User: The target is an archaeal cold-shock DNA-binding domain-containing protein (CspA), and the binder is a nanobody.

Target: MPQGTVKWFNRVKGFGFIEKEDGNDVFVHKSDVSGTIDEGDEVEYELGESPDGRACATNVSKVE

Starting design: QVQLVESGGGVVQPGRSLRLSCAASGFISRIILMGWYRQAPGKQRELVASIFIASGITNYADSVKGRFTISRDNSKNTMYLQMNSLKPEDTAVYYCATDDYYGGKVSEYWGQGTQVTVSS

Predicted complex (target, then binder):
Amino acid sequence: MPQGTVKWFNRVKGFGFIEKEDGNDVFVHKSDVSGTIDEGDEVEYELGESPDGRACATNVSKVE
Amino acid sequence: QVQLVESGGGVVQPGRSLRLSCAASGFISRIILMGWYRQAPGKQRELVASIFIASGITNYADSVKGRFTISRDNSKNTMYLQMNSLKPEDTAVYYCATDDYYGGKVSEYWGQGTQVTVSS
Repeated sequence: MPQGTVKWFNRVKGFGFIEKEDGNDVFVHKSDVSGTIDEGDEVEYELGESPDGRACATNVSKVE
Repeated sequence: QVQLVESGGGVVQPGRSLRLSCAASGFISRIILMGWYRQAPGKQRELVASIFIASGITNYADSVKGRFTISRDNSKNTMYLQMNSLKPEDTAVYYCATDDYYGGKVSEYWGQGTQVTVSS
């Protein structure tokens, strides 16, 4: 599974961004996160697509 | 830059409905979340409803669930708040706001607000 670093996450608003290994960011909604994540956490994830065609991260969880 | 213009506020009797509109313009392609917030006199601003642009996922404050509906016109940059069964407690200035993401940074943009007054 791809790995990345949580760049920013807002629990109240329910979203954040993961920096992928290629340096580009991908959106994550809190409903796609298992457990909790914060800025600087290493995560594994799958790439998916929102209904409007934008890339999003799914099955996101903290590494180890 | 994003500019936001609210409309649709007014004075209504309890139990009536209003529909708020928020027109977004400027550089809107990076908007992630659009939402309605309200602030009553002497209170902190609170989130009322929000919608994620890409997914359409919505969120509501408990106090408005079942009465208010947020929606968005897919062909326009306009968000709506349908407010049904209005109560005096809903009296506030309502603000449209967006969060956008650019250059590794989240930015917030706010409208000027529109007054909603619910009184008998």

How does this design sit?

Model: It covers an aromatic patch on the target's strands. With each chain numbered sequentially, binder I32 and L33 in CDR1 and F52 in CDR2 together cover target F15, F17 and F27. In CDR3, D99 and E108 form salt bridges with target K13, Y101 hydrogen-bonds to target D25, and V106 rests on target W8. All structures and binding effects here are computed rather than measured, and may be mistaken.

User: What do A54P and G104A do in the first round?

Model: Predicted affinity increases, and this becomes the working design. In CDR2, P54 keeps alanine's backbone hydrogen bond with target D52 but packs against target F27 instead of R54. Its ring may also stiffen the loop. In CDR3, position 104 only grazes target K7 and D25 either way. The round doesn't separate the two substitutions.

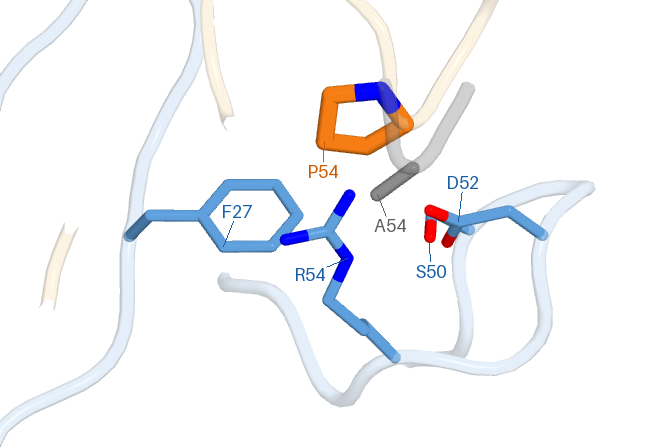
A54P near target F27, D52 and R54, with the old side chain gray, the new one orange and target residues blue. Each close-up shows one of several predicted models, with close polar atoms joined by dashes; the text counts only contacts that most of the models share.

User: And P54W with A104N?

Model: The pair is expected to hurt. Binder W54 keeps target F27 and adds S50, P51 and R54, while N104 stays peripheral. Binder Y101 gains contacts too, but I32 and F52 leave target F15, and I31 loses its backbone hydrogen bond to target R54. Fitting the bulky indole may pull the central residues out of place.

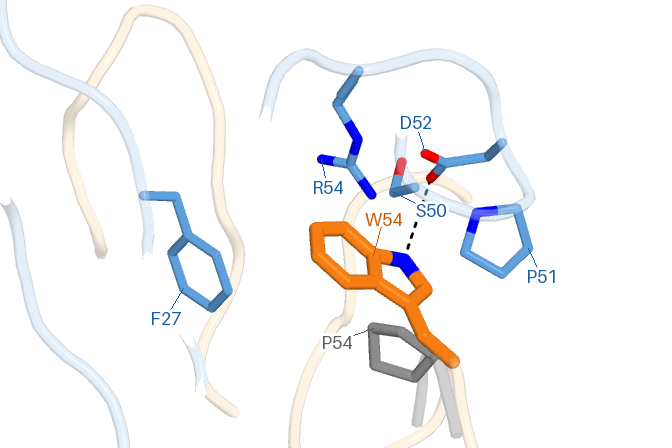
P54W near target F27, P51, D52 and R54, with the old binder laid onto the new pose.

User: What about I32L and I53V?

Model: Predicted affinity increases greatly, and both join the working design. Binder L32 covers target F15, F17 and F27 as isoleucine does, and position 53 still only brushes target D52 and R54. Leucine's branching may fit the rings better, but the contacts don't explain the gain or show which substitution supplies it.

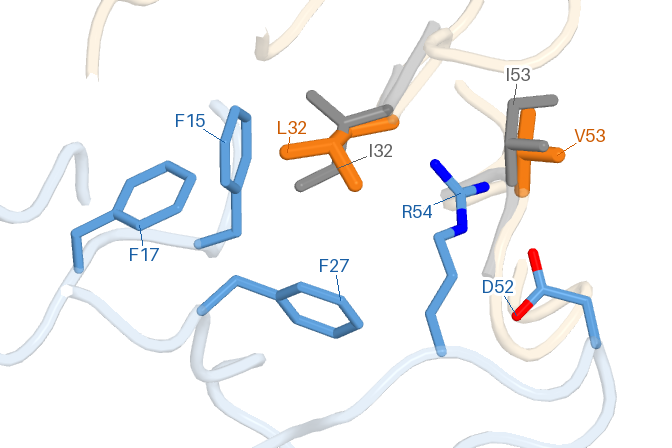
I32L and I53V with target F15, F17, F27, D52 and R54.

User: How do L32R and F52H fare?

Model: They are expected to hurt badly. Binder L32 and F52 both lie against target F15 and F27, and the variant has no reliable pose. A charged arginine and a more polar ring probably suit that hydrophobic surface poorly.

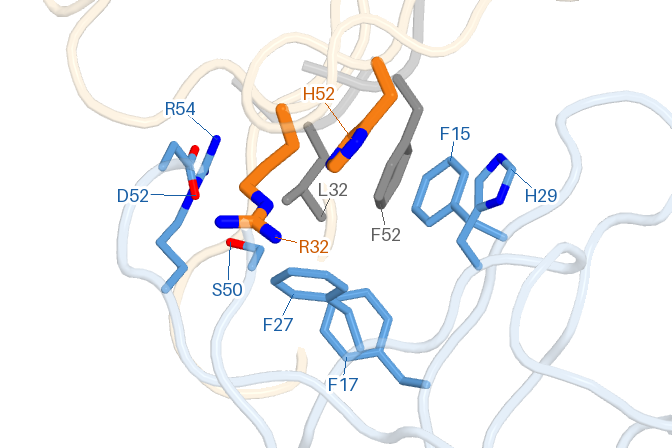
L32R and F52H laid onto the earlier pose, near target F15, F17, F27 and H29.

User: What does S55R do?

Model: Predicted affinity decreases. This CDR2 position trades packing against target P51 for a salt bridge with target D32, and neighbouring P54 loses its backbone bond to target D52. The new charge pair apparently doesn't repay those losses.

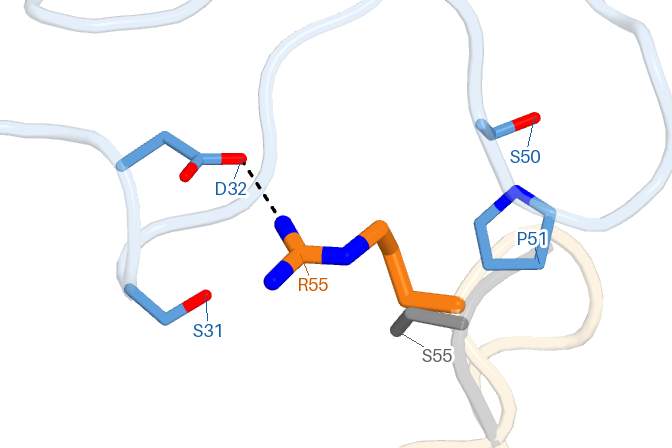
S55R beside target S31, D32, S50 and P51.

User: And D99L?

Model: Predicted affinity decreases sharply. Leucine preserves this CDR3 residue's packing against target K13 and F15 but cannot form the salt bridge to K13, and binder V106 loses contact with target F17. Packing alone seems insufficient beside the lysine.

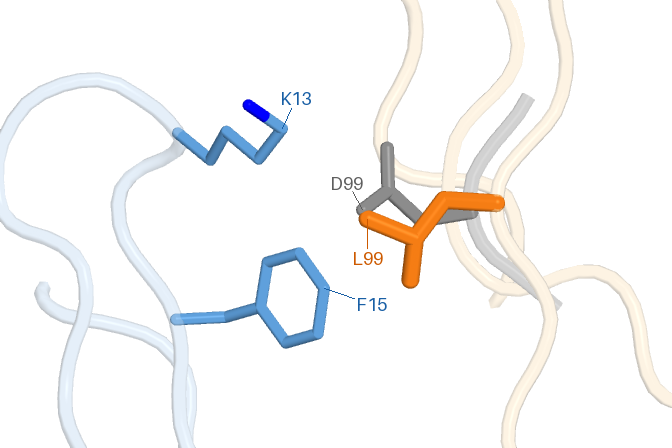
D99L beside target K13 and F15.

User: What happens with F52Y?

Model: It is expected to hurt considerably. The binder's ring still meets target F27 and H29 but loses F15. Tyrosine adds only a hydroxyl, which suggests little tolerance for extra size or polarity here.

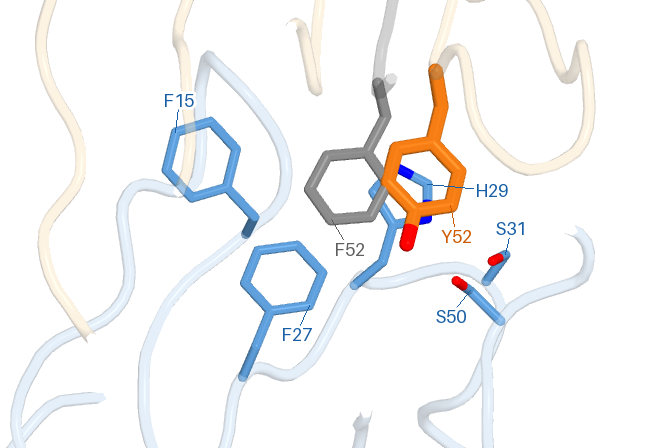
F52Y among target F15, F27 and H29.

User: What about L32D together with D99L?

Model: Predicted affinity decreases steeply, and no dependable pose emerges. The binder gives up both a hydrophobic side chain on the target's phenylalanines and a charge paired with target K13. D99L is already costly alone, so this round can't establish what L32D adds.

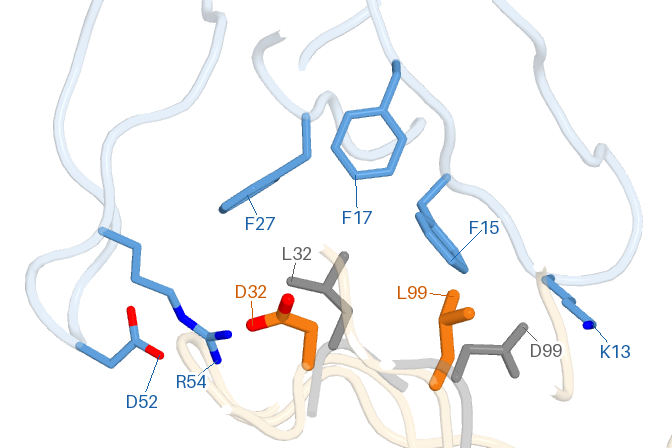
L32D and D99L laid onto the earlier pose, near target K13, F15, F17 and F27.

User: And S29W with P54N?

Model: Together they are expected to hurt a great deal, leaving the binder's placement uncertain. In the working design, S29 in CDR1 hardly reaches target R54, whereas P54 sits on target F27. Losing proline's ring could be responsible, as could adding tryptophan's bulk.

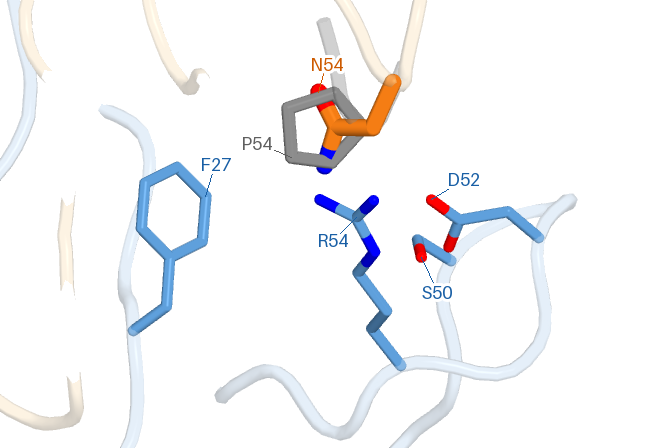
P54N near target F27, S50, D52 and R54.

User: What does S29P do?

Model: Predicted affinity is essentially unchanged, so the working design keeps S29. Proline gives up the faint contact with target R54, and binder Y101 loses its hydrogen bond to target D25. Neither interaction appears to contribute much.

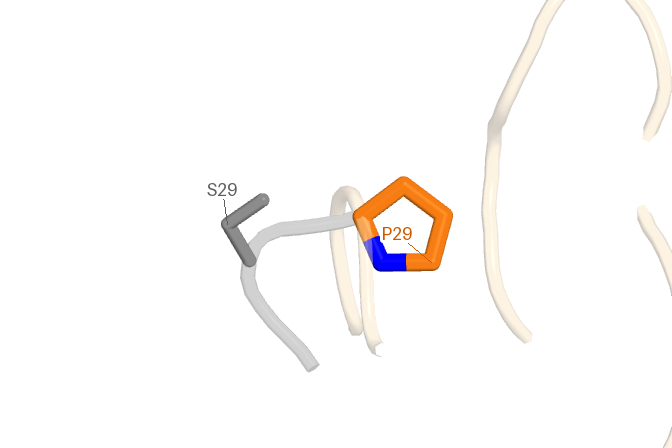
S29P, with the old binder laid onto the new pose.

User: How about L32M and I57Q?

Model: Predicted affinity decreases. Binder M32 still covers the three target phenylalanines. In CDR2, Q57 keeps the packing against target H29 and adds hydrogen bonds to it and to target S31, while binder Y101 gains packing against target D25. These contacts don't account for the decline, though ordering two more flexible side chains may carry a cost.

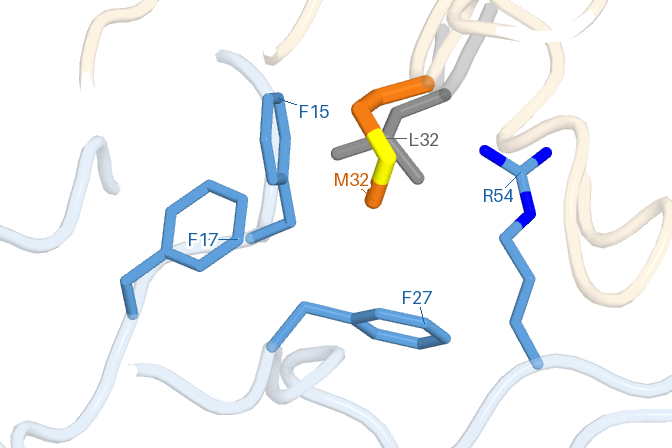
L32M against target F15, F17 and F27.

User: What comes of L33V with P54I?

Model: A large decrease in predicted affinity, with no trustworthy pose. Binder L33 normally lies against target K13 and F15, which the shorter valine may struggle to reach. Isoleucine also lacks the backbone constraint that P54 brings beside target F27 and D52. Either change could matter.

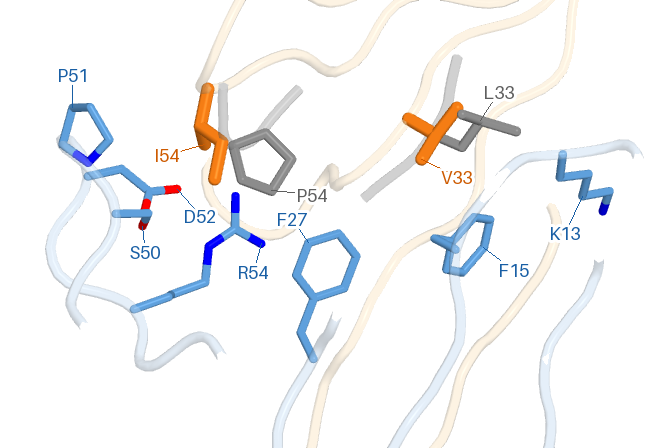
P54I and L33V with target K13, F15, F27 and D52.

User: And L32D alone?

Model: It is expected to hurt severely. This single substitution is enough to leave the binder without a convincing pose. Leucine covers target F15, F17 and F27, where a carboxylate would probably shed water without finding a compensating partner.

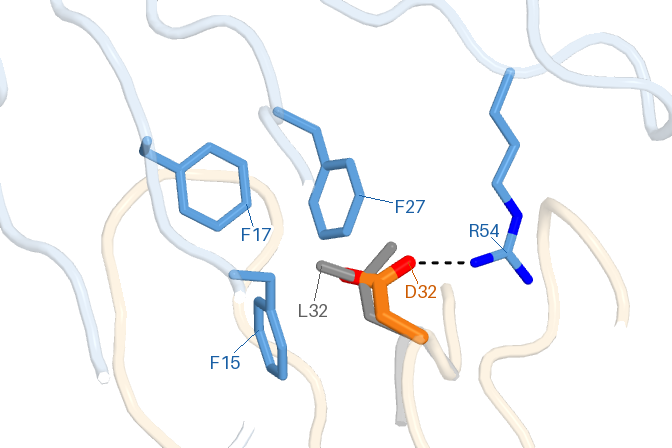
L32D near target F15, F17 and F27.

User: What do R30E and D99E do?

Model: Predicted affinity decreases markedly. Binder position 30 in CDR1 still just skims target R54, and E99 retains the packing against target K13 and F15 as well as the salt bridge. The contacts offer no explanation. The longer acid may fit awkwardly, or the charge reversal at 30 may be costly.

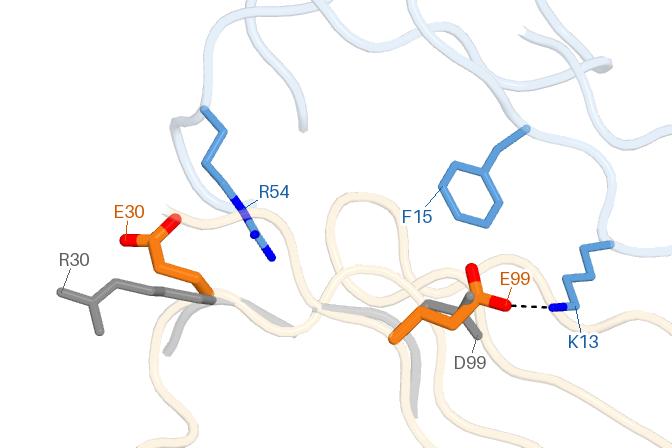
D99E and R30E with target K13, F15 and R54.

User: How about F52Q and E108W?

Model: They are expected to hurt greatly, and the variant can't be placed reliably. The binder loses its ring against target F15, F27 and H29, along with one of the CDR3 acids paired with target K13. Both are plausible causes.

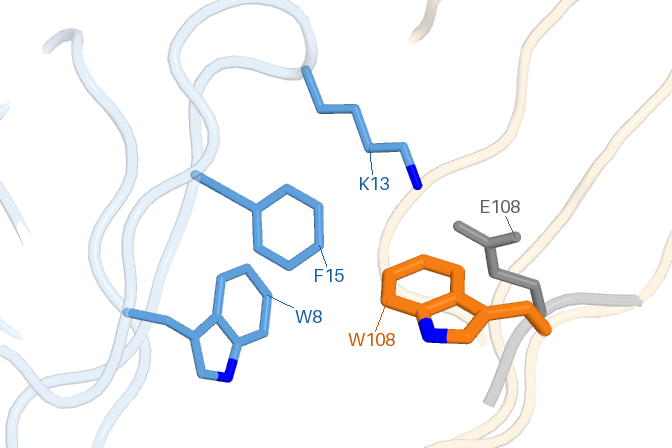
E108W laid onto the earlier pose, near target W8, K13 and F15.

User: What does P54A do?

Model: Predicted affinity decreases strongly. Restoring the starting alanine removes the ring that rests on target F27, and the pose becomes uncertain. Alanine can make the backbone bond to target D52 in the starting design, so proline's advantage probably lies in packing or rigidity. This isolates the value of P54, at least in the working design.

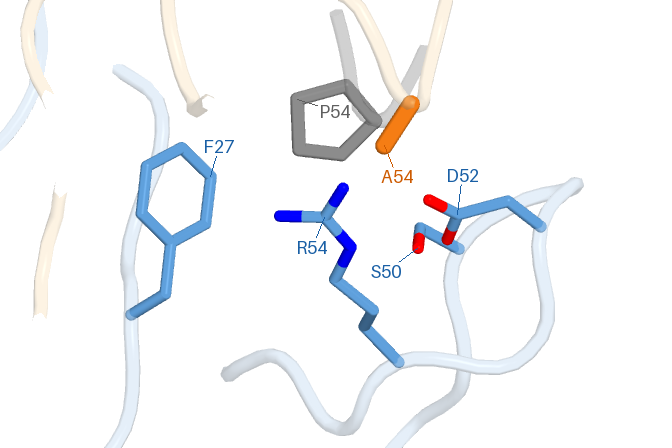
P54A near target F27, S50, D52 and R54.

User: And F52L with Y101F?

Model: This pair is expected to hurt substantially, and it yields no clear pose. Leucine is hydrophobic but lacks the flat ring that binder F52 sets against target F15, F27 and H29. Y101F keeps a ring for target F17 but cannot hydrogen-bond to target D25. That bond seems dispensable in the S29P round, which points toward F52L without proving it responsible.

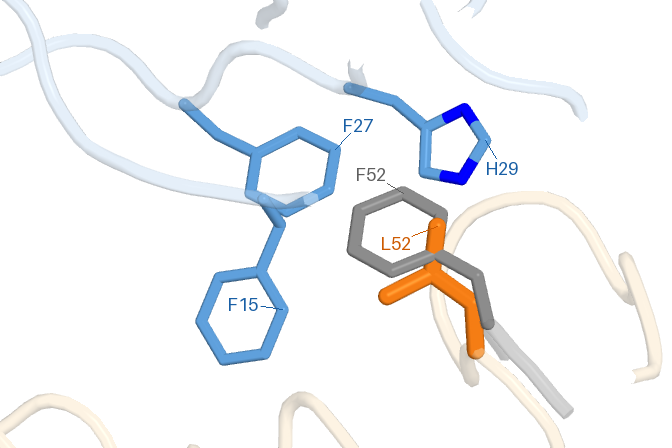
F52L among target F15, F27 and H29.

User: What about D99P?

Model: Predicted affinity decreases heavily, with no credible pose to inspect. Proline removes the binder's charge beside target K13 and F15, and may also distort the backbone near the base of CDR3.

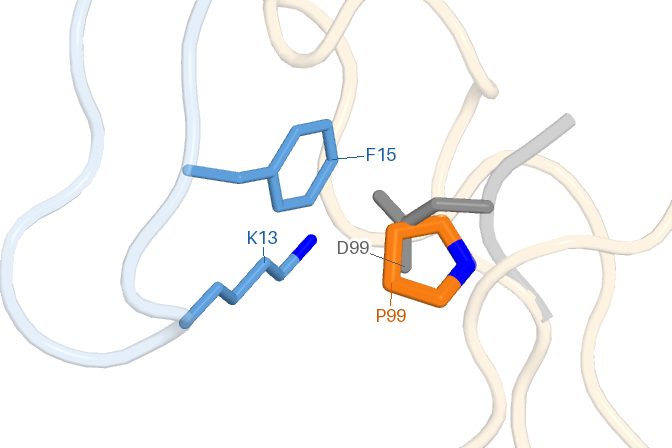
D99P laid onto the earlier pose, beside target K13 and F15.

User: What does S55N do?

Model: It is expected to help, and it enters the working design. Binder N55 keeps serine's packing against target P51 and adds a hydrogen bond to target H29. Framework L47 gains contact with target K13, while binder Y101 loses its bond to target D25. Unlike arginine, the short amide seems to find a partner without disturbing its neighbour P54.

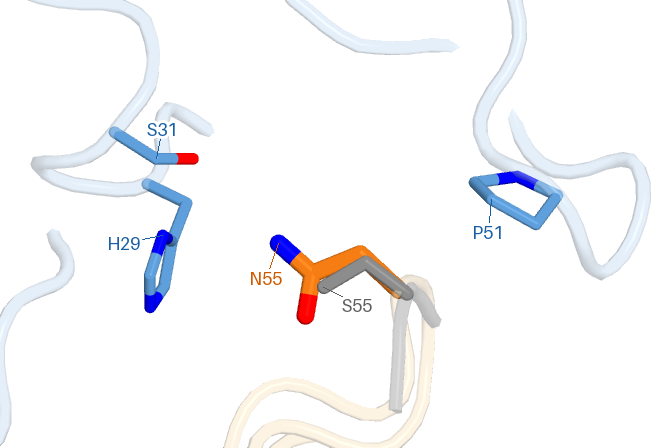
S55N beside target H29, S31 and P51.

User: Which design comes out best overall?

Model: The one carrying I32L, I53V, A54P, S55N and G104A. Its predicted affinity is far above that of the start, and its interface is modelled with confidence.

Final design: QVQLVESGGGVVQPGRSLRLSCAASGFISRILLMGWYRQAPGKQRELVASIFVPNGITNYADSVKGRFTISRDNSKNTMYLQMNSLKPEDTAVYYCATDDYYGAKVSEYWGQGTQVTVSS

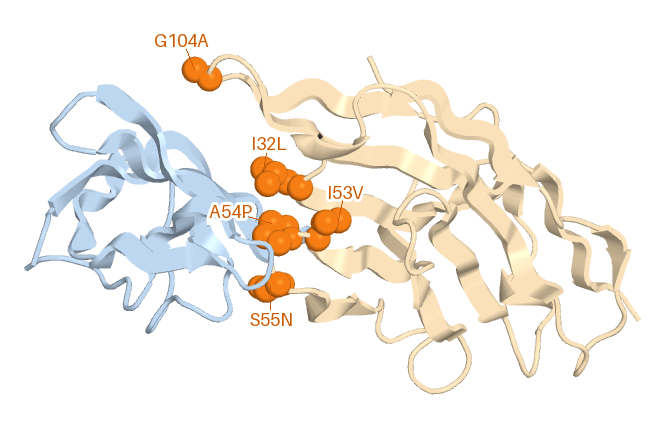
The final complex, with the target pale blue, the binder pale orange and side chains that differ from the start as orange spheres.

User: What does this target want from a binder?

Model: The predictions favor closely fitted hydrophobic cover for target F15, F17 and F27: leucines at binder positions 32 and 33, phenylalanine at 52 and proline at 54. The evidence for L33, and for leucine over isoleucine at 32, comes only from paired substitutions. Around that core, they favor aspartate at binder 99 facing target K13, accompanied by E108, and a short amide at 55 reaching target H29.

They argue against charge at binder 32, an added hydroxyl at 52, replacing proline at 54, arginine at 55 and removing the acid at 99. Extra contacts at the rim are not expected to help reliably, especially when they cost packing at the aromatic centre.